Scientist: Which surface does this minibinder cover on its target, a general stress protein with an FMN-binding split barrel domain from Burkholderiales?

The target sequence is MHKSTSKDLFDLVSEFDIAMLVTHSPNGMHARPMAIARLDVGMCTTYFVTDLNSIKVDEINANPHALVTFQGARKYASVSGELSILKDRELIEGMWKEMWKVWFPNGKSDPNIAILKFTAHEGEFWDNAGMQALKYVYSAAKAYISGTRPEPDKEQHSKVVLKQGK

The 82-residue starting binder is DREIEDFLRRLERSDDIQALLMAILFEMERMVRRGASREELEEVYDQIEEILRRRGGPPERARGMIARLRDVFERAFRELQQ

Predicted complex (target, then binder):
Amino acid sequence: MHKSTSKDLFDLVSEFDIAMLVTHSPNGMHARPMAIARLDVGMCTTYFVTDLNSIKVDEINANPHALVTFQGARKYASVSGELSILKDRELIEGMWKEMWKVWFPNGKSDPNIAILKFTAHEGEFWDNAGMQALKYVYSAAKAYISGTRPEPDKEQHSKVVLKQGK
Amino acid sequence: DREIEDFLRRLERSDDIQALLMAILFEMERMVRRGASREELEEVYDQIEEILRRRGGPPERARGMIARLRDVFERAFRELQQ
């Protein structure tokens, strides 16, 4: 079975609605389940909705490195990367769901809504077809973070390093 | 069913109530789209309400969230009956 691209990782990740987001804290790490508001396979990014007043926002501002894990139905993924906090109104309104009024009573215009943009750097995954570890570095995501535009198709084809047991 | 129940139990123990609530609301929306029974939705609703009562912060805030949750649940349930 051939496993060599970021596409395989994001194909698996796209099957999940909830992920565990792990952030750094002064006393170690904190983890909590987060609903996936959007997945952008081409940019290797995952978006979550958060409250600006939450402790995780302070943790992210102090240290943006994060781990996102996906678990369920004999499928697992572990993805490391970095978080950005975005307050772009078009992005927020585009992701908004009316159910979220339970937490944000002022609706999609609530000033406390923020988006967590998670940009993947490395990932491993295991699925039902076999326990296989796949690790990759996605150079296009790094170029996007640094302000350099990713190249079409060729830049999306990341080198894949198969890592077993390390 | 059992996987969902275990997931909800883990969510209840989360220290981040905002993240917990958002995840549960997403799961409720998914259950509605899949045609979940009234009993299944009411069980999830009861669990969310109890979590908010215990961990929703100041009593006024918790009551507000519960009232809005009831509103969302009633609308979702009406859509299932259509």

Colleague: It covers several strands and the neighboring helices, including a hydrophobic patch formed by target M99, W100, V102 and W103. Binder helices 2 and 4 supply most of the contacts. All structures and outcomes here are a model's predictions, plausible but unconfirmed by experiment.

Scientist: What does R68→Y do in binder helix 4?

Colleague: Predicted affinity falls sharply. The arginine hydrogen-bonds to the backbone of target K101 and V102 and rests against P105. Tyrosine probably cannot reproduce those bonds, and the variant has no reliable bound position.

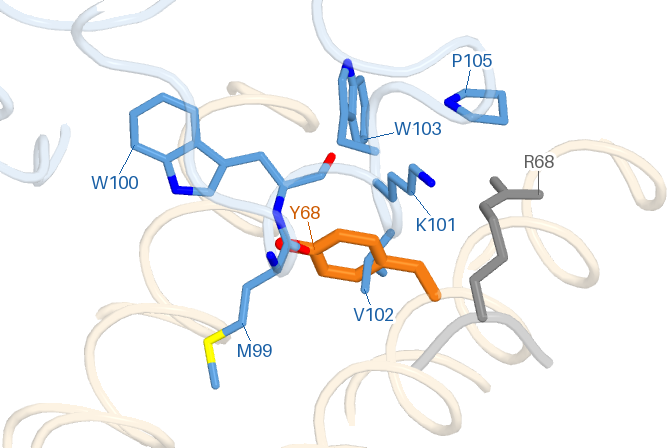
R68→Y overlaid on the earlier pose, with the old side chain gray, the new one orange and target residues, including K101, V102 and P105, blue. Here and below, any dashes link polar atoms that lie close in one sampled model; the text follows the consensus of the predictions, so the two can differ.

Scientist: And I66→M, in the same helix?

Colleague: It is predicted to be strongly deleterious. I66 has no stable contact with the target, so the interface does not explain why the complex becomes uncertain.

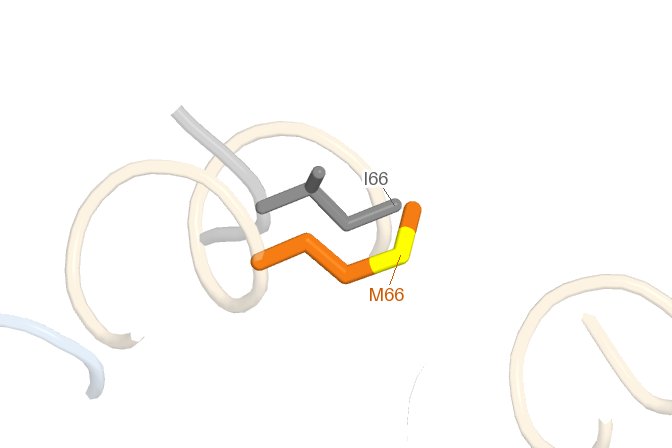
I66→M on the earlier pose, with no target residue near enough to show.

Scientist: What about I17→V in helix 2?

Colleague: That is predicted to be neutral. Isoleucine lies against target W103, which the shorter valine only grazes, and binder Q18 loses a hydrogen bond to the target V49 backbone. Both losses seem tolerable, but the start remains the running best.

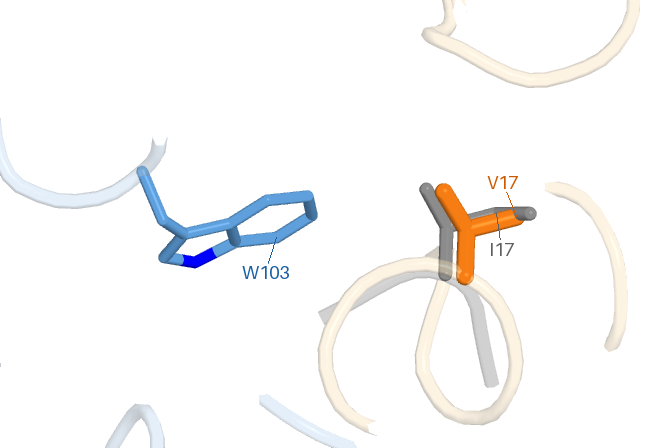
I17→V beside target W103.

Scientist: How does F26→Y fare, further along helix 2?

Colleague: Predicted affinity rises, making this the running best. Phenylalanine contacts target D17, A35 and K97. Tyrosine trades D17 for A37 and M99 and hydrogen-bonds to target W100. The added hydroxyl plausibly supplies a polar anchor while the ring preserves packing.

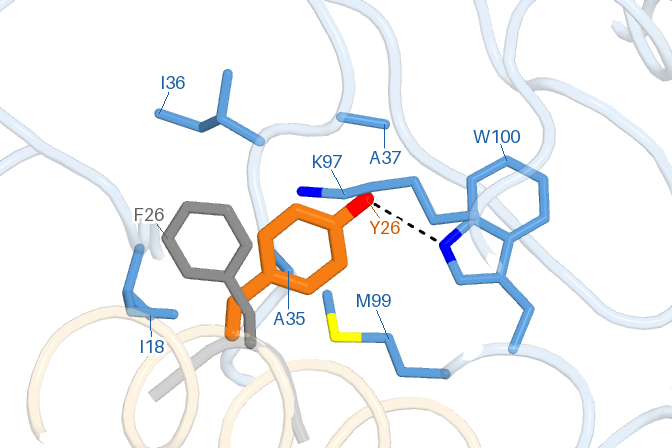
F26→Y among target A35, A37, K97, M99 and W100.

Scientist: With Y26 kept, what does F73→L do in helix 4?

Colleague: The variant comes out behind in the prediction. A glancing contact with target M99 disappears, and binder Y26, E29 and R30 lose contacts with target K97, M99 and D17, respectively. Binder A23 does reach target P33, so the smaller side chain may shift how helix 2 sits.

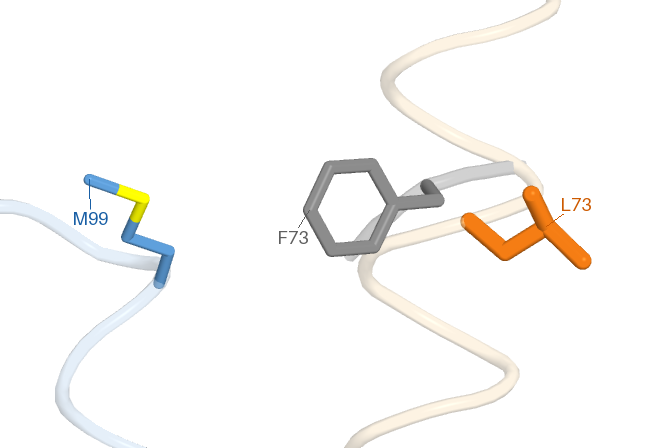
F73→L near target M99.

Scientist: What about Y26→Q/E40→A/M65→I, across helices 2, 3 and 4?

Colleague: This is expected to be a much weaker binder, with no dependable placement. It removes the ring that hydrogen-bonds to target W100 and alters the side chain covering target V102 and W103, while binder E40 has no steady target partner. Losing tyrosine is a plausible cause, but is not isolated.

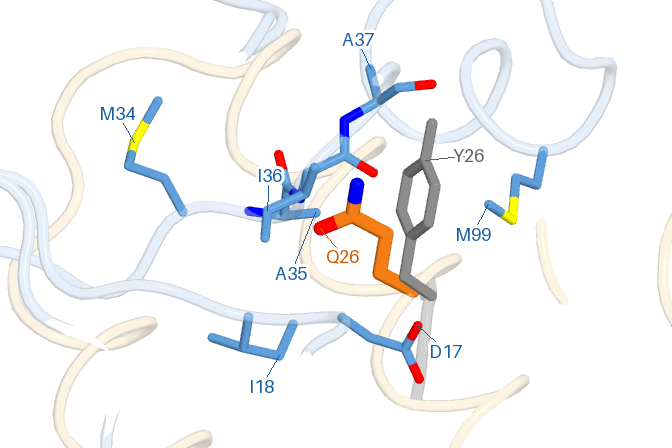
Y26→Q on the earlier pose, near target A35, A37 and M99.

Scientist: And D15→L, in the loop before helix 2?

Colleague: Predicted affinity is far lower, and the binding geometry is unclear. D15 makes no lasting target contact to explain this. Aspartate often stabilizes the start of a helix, a role leucine could not fill.

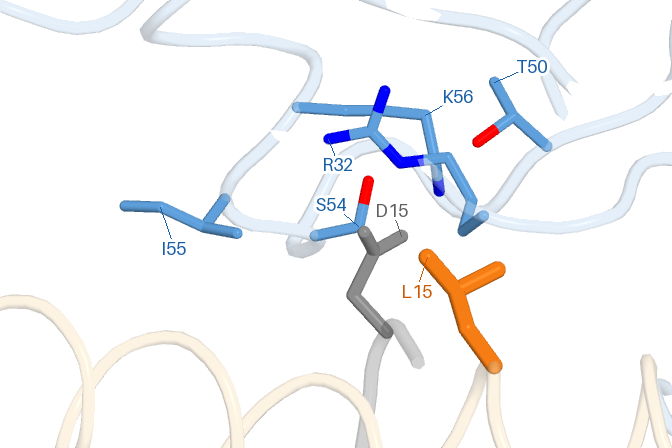
D15→L near target R32, I55 and K56.

Scientist: What happens with Q18→V in helix 2?

Colleague: It comes out far behind in the prediction. Glutamine fits against target T50, D51 and W103 and hydrogen-bonds to K56 and the V49 backbone. Valine lacks both the reach and the amide, which may be why no convincing complex emerges.

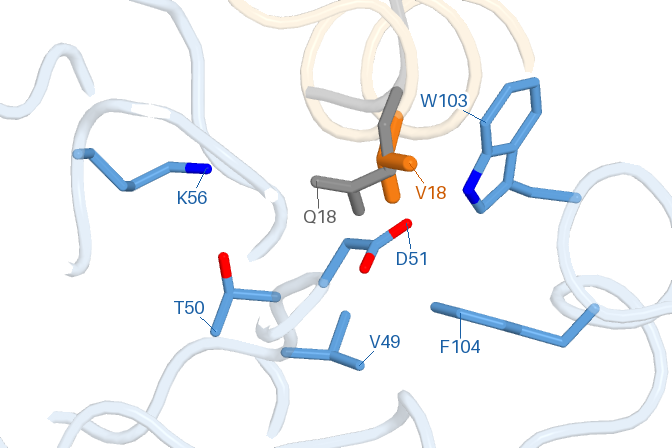
Q18→V among target V49, T50, D51, K56 and W103.

Scientist: How about A19→S/M65→Y/R68→E, in helices 2 and 4?

Colleague: Predicted affinity falls steeply, leaving no trustworthy pose. In the running best, A19 touches target M34, M65 covers target V102 and W103, and R68 bonds to the target backbone. Glutamate cannot donate those hydrogen bonds, though any of the three substitutions could contribute.

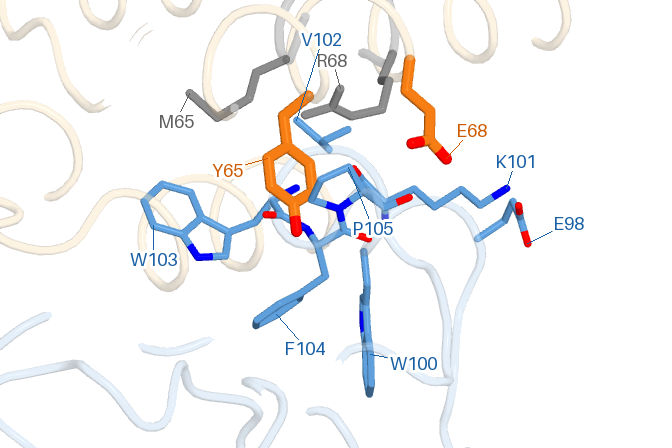
R68→E and M65→Y on the earlier pose, near target K101, V102, W103 and P105.

Scientist: What does L20→V do in helix 2?

Colleague: It is predicted to be beneficial and joins Y26 in the running best. Leucine only brushes target P33, whereas valine settles against it, and binder F7 gains contact with target I18. A closer fit seems to outweigh losing the salt bridges to target K97 and D17 and the hydrogen bond to target V49.

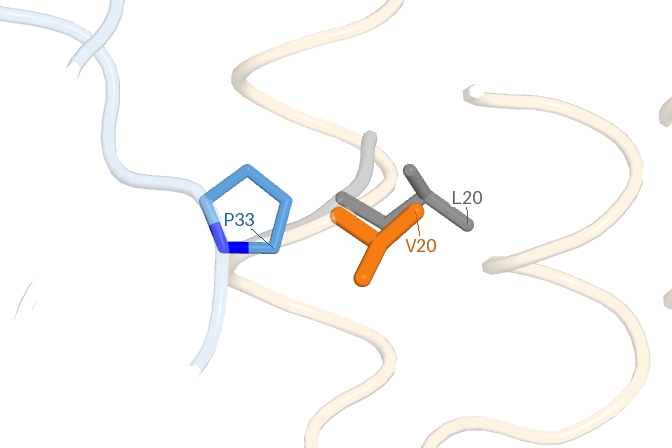
L20→V beside target P33.

Scientist: And A19→I/E29→Q/R61→H, in helices 2 and 4?

Colleague: Together they are predicted to be highly deleterious, with no clear binding mode. Beforehand, A19 sits against target R32, while binder E29 and R61 skim target M99 and W103, respectively. Isoleucine might crowd the alanine's site, but its effect cannot be separated from the others.

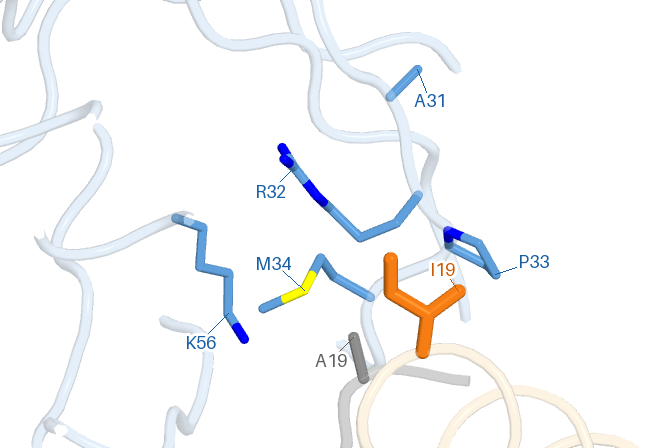
A19→I on the earlier pose, near target R32, P33 and M34.

Scientist: What if binder position 18 takes a large ring, Q18→W?

Colleague: Predicted affinity is much lower. Glutamine now hydrogen-bonds to target K56 and the D51 backbone, while tryptophan yields no credible pose. Taken with valine, this suggests the site needs a slender polar side chain.

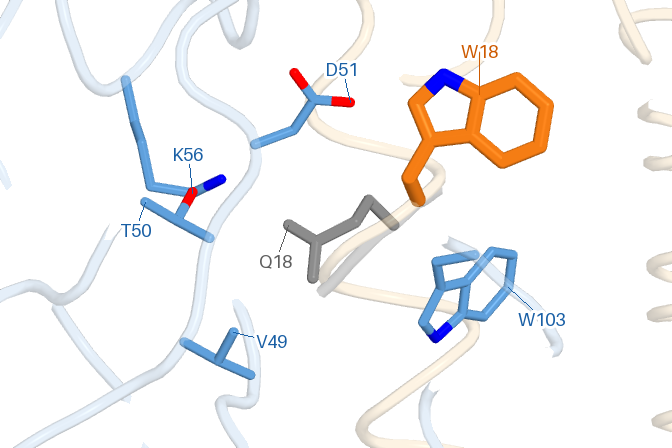
Q18→W among target T50, D51, K56 and W103.

Scientist: What about R10→Q/G57→M/L69→A, in helix 1, a loop and helix 4?

Colleague: This variant comes out ahead in the prediction, and all three substitutions enter the running best. Position 10 gives up its contact with target P33, methionine adds a light touch on target W103, and alanine still meets target V102 as leucine did. These contacts do not reveal which change helps.

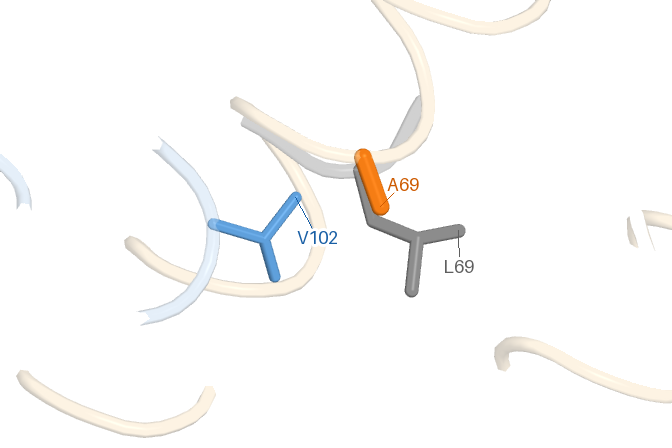
L69→A beside target V102.

Scientist: How does I17→L/M65→I/D71→E compare, in helices 2 and 4?

Colleague: Predicted affinity is about the same, so the running best stands. Leucine keeps the contact with target W103, and glutamate keeps the salt bridge to target K101. Position 65 retains target W103 but loses V102, and binder A19 leaves target R32. Similar chemistry seems to preserve enough of the fit.

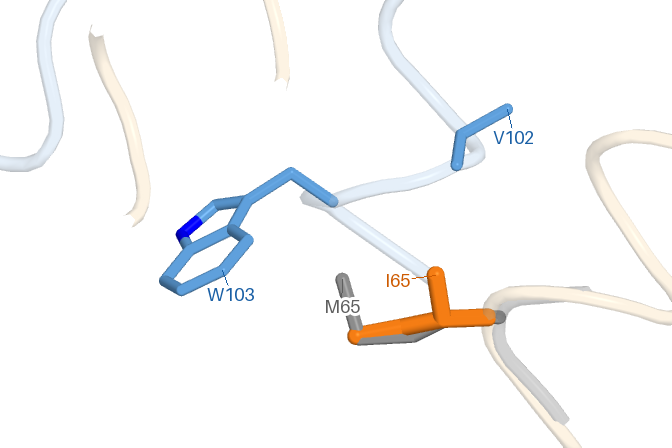
M65→I beside target V102 and W103.

Scientist: And M65→F alone?

Colleague: It is expected to be a weaker binder. Both side chains contact target V102 and W103, but binder R68 no longer lies against target K101. The rigid ring may disturb its neighbor on helix 4.

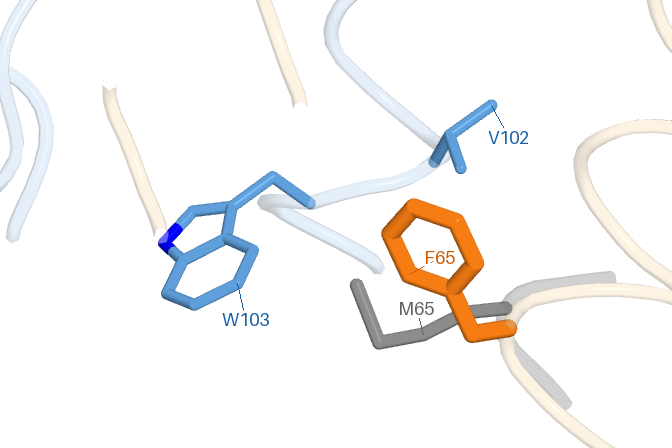
M65→F beside target V102 and W103.

Scientist: What does R75→M do in helix 4?

Colleague: It is predicted to be neutral and is not kept. It removes a positive charge near target K101 and makes no steady contact itself, but binder D71 loses its salt bridge to that lysine. The effects may cancel.

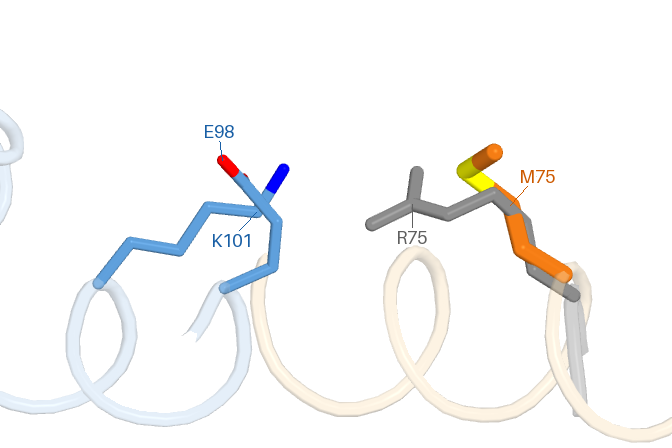
R75→M near target E98 and K101.

Scientist: How about L25→F in helix 2?

Colleague: Predicted affinity falls. Like leucine, phenylalanine meets target M99 and V102. Binder R68 gains contact with target V102, but binder M22 loses target V49, suggesting that the extra bulk changes how the helix is seated.

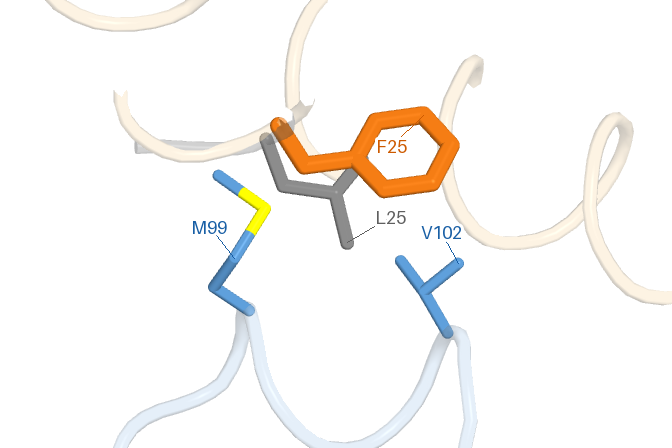
L25→F beside target M99 and V102.

Scientist: And R75→P in helix 4?

Colleague: It comes out level in the prediction and is not kept. Proline removes the charge near target K101 without a steady contact of its own, and binder R68 gains packing against target V102. Proline usually strains helices, but no net cost appears here.

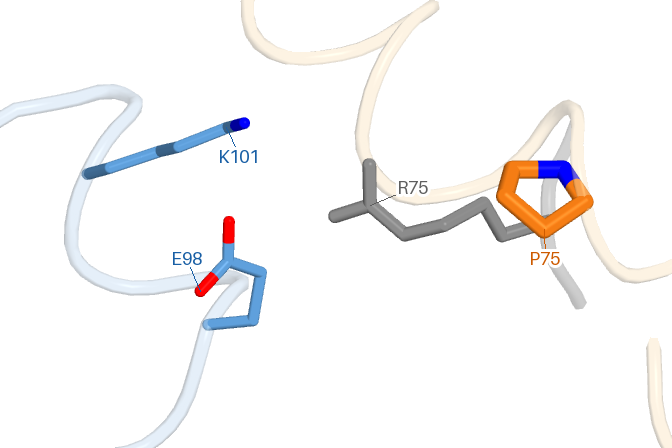
R75→P near target E98 and K101.

Scientist: Which design is best overall?

Colleague: The one carrying R10→Q/L20→V/F26→Y/G57→M/L69→A, whose predicted affinity is far higher than that of the start.

Its sequence is DREIEDFLRQLERSDDIQAVLMAILYEMERMVRRGASREELEEVYDQIEEILRRRGMPPERARGMIARARDVFERAFRELQQ

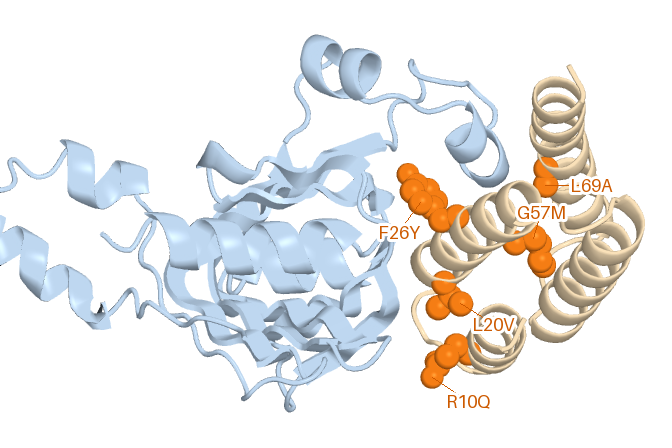
The final complex, with the target pale blue, the binder pale orange and side chains that differ from the start as orange spheres.

Scientist: What does this target want from a binder?

Colleague: The predictions favor a close hydrophobic fit with well-placed polar anchors. Binder Q18 hydrogen-bonds to target K56 and the D51 backbone, binder Y26 to target W100, and binder R68 to the backbone of target K101 and V102. Binder D16 pairs with target R32 and K56, though no variant tests it.

Around those anchors, the predictions favor nonaromatic hydrophobic side chains: a compact valine at 20 against target P33, leucine at 25 against target M99 and V102, and methionine, or perhaps isoleucine, at 65 against target W103. Binder positions 17 and 75 allow some variation. The predictions argue against replacing binder Q18 or R68 and against phenylalanine at 25 or 65. They also favor keeping binder D15, I66 and F73, even though these make little or no contact with the target.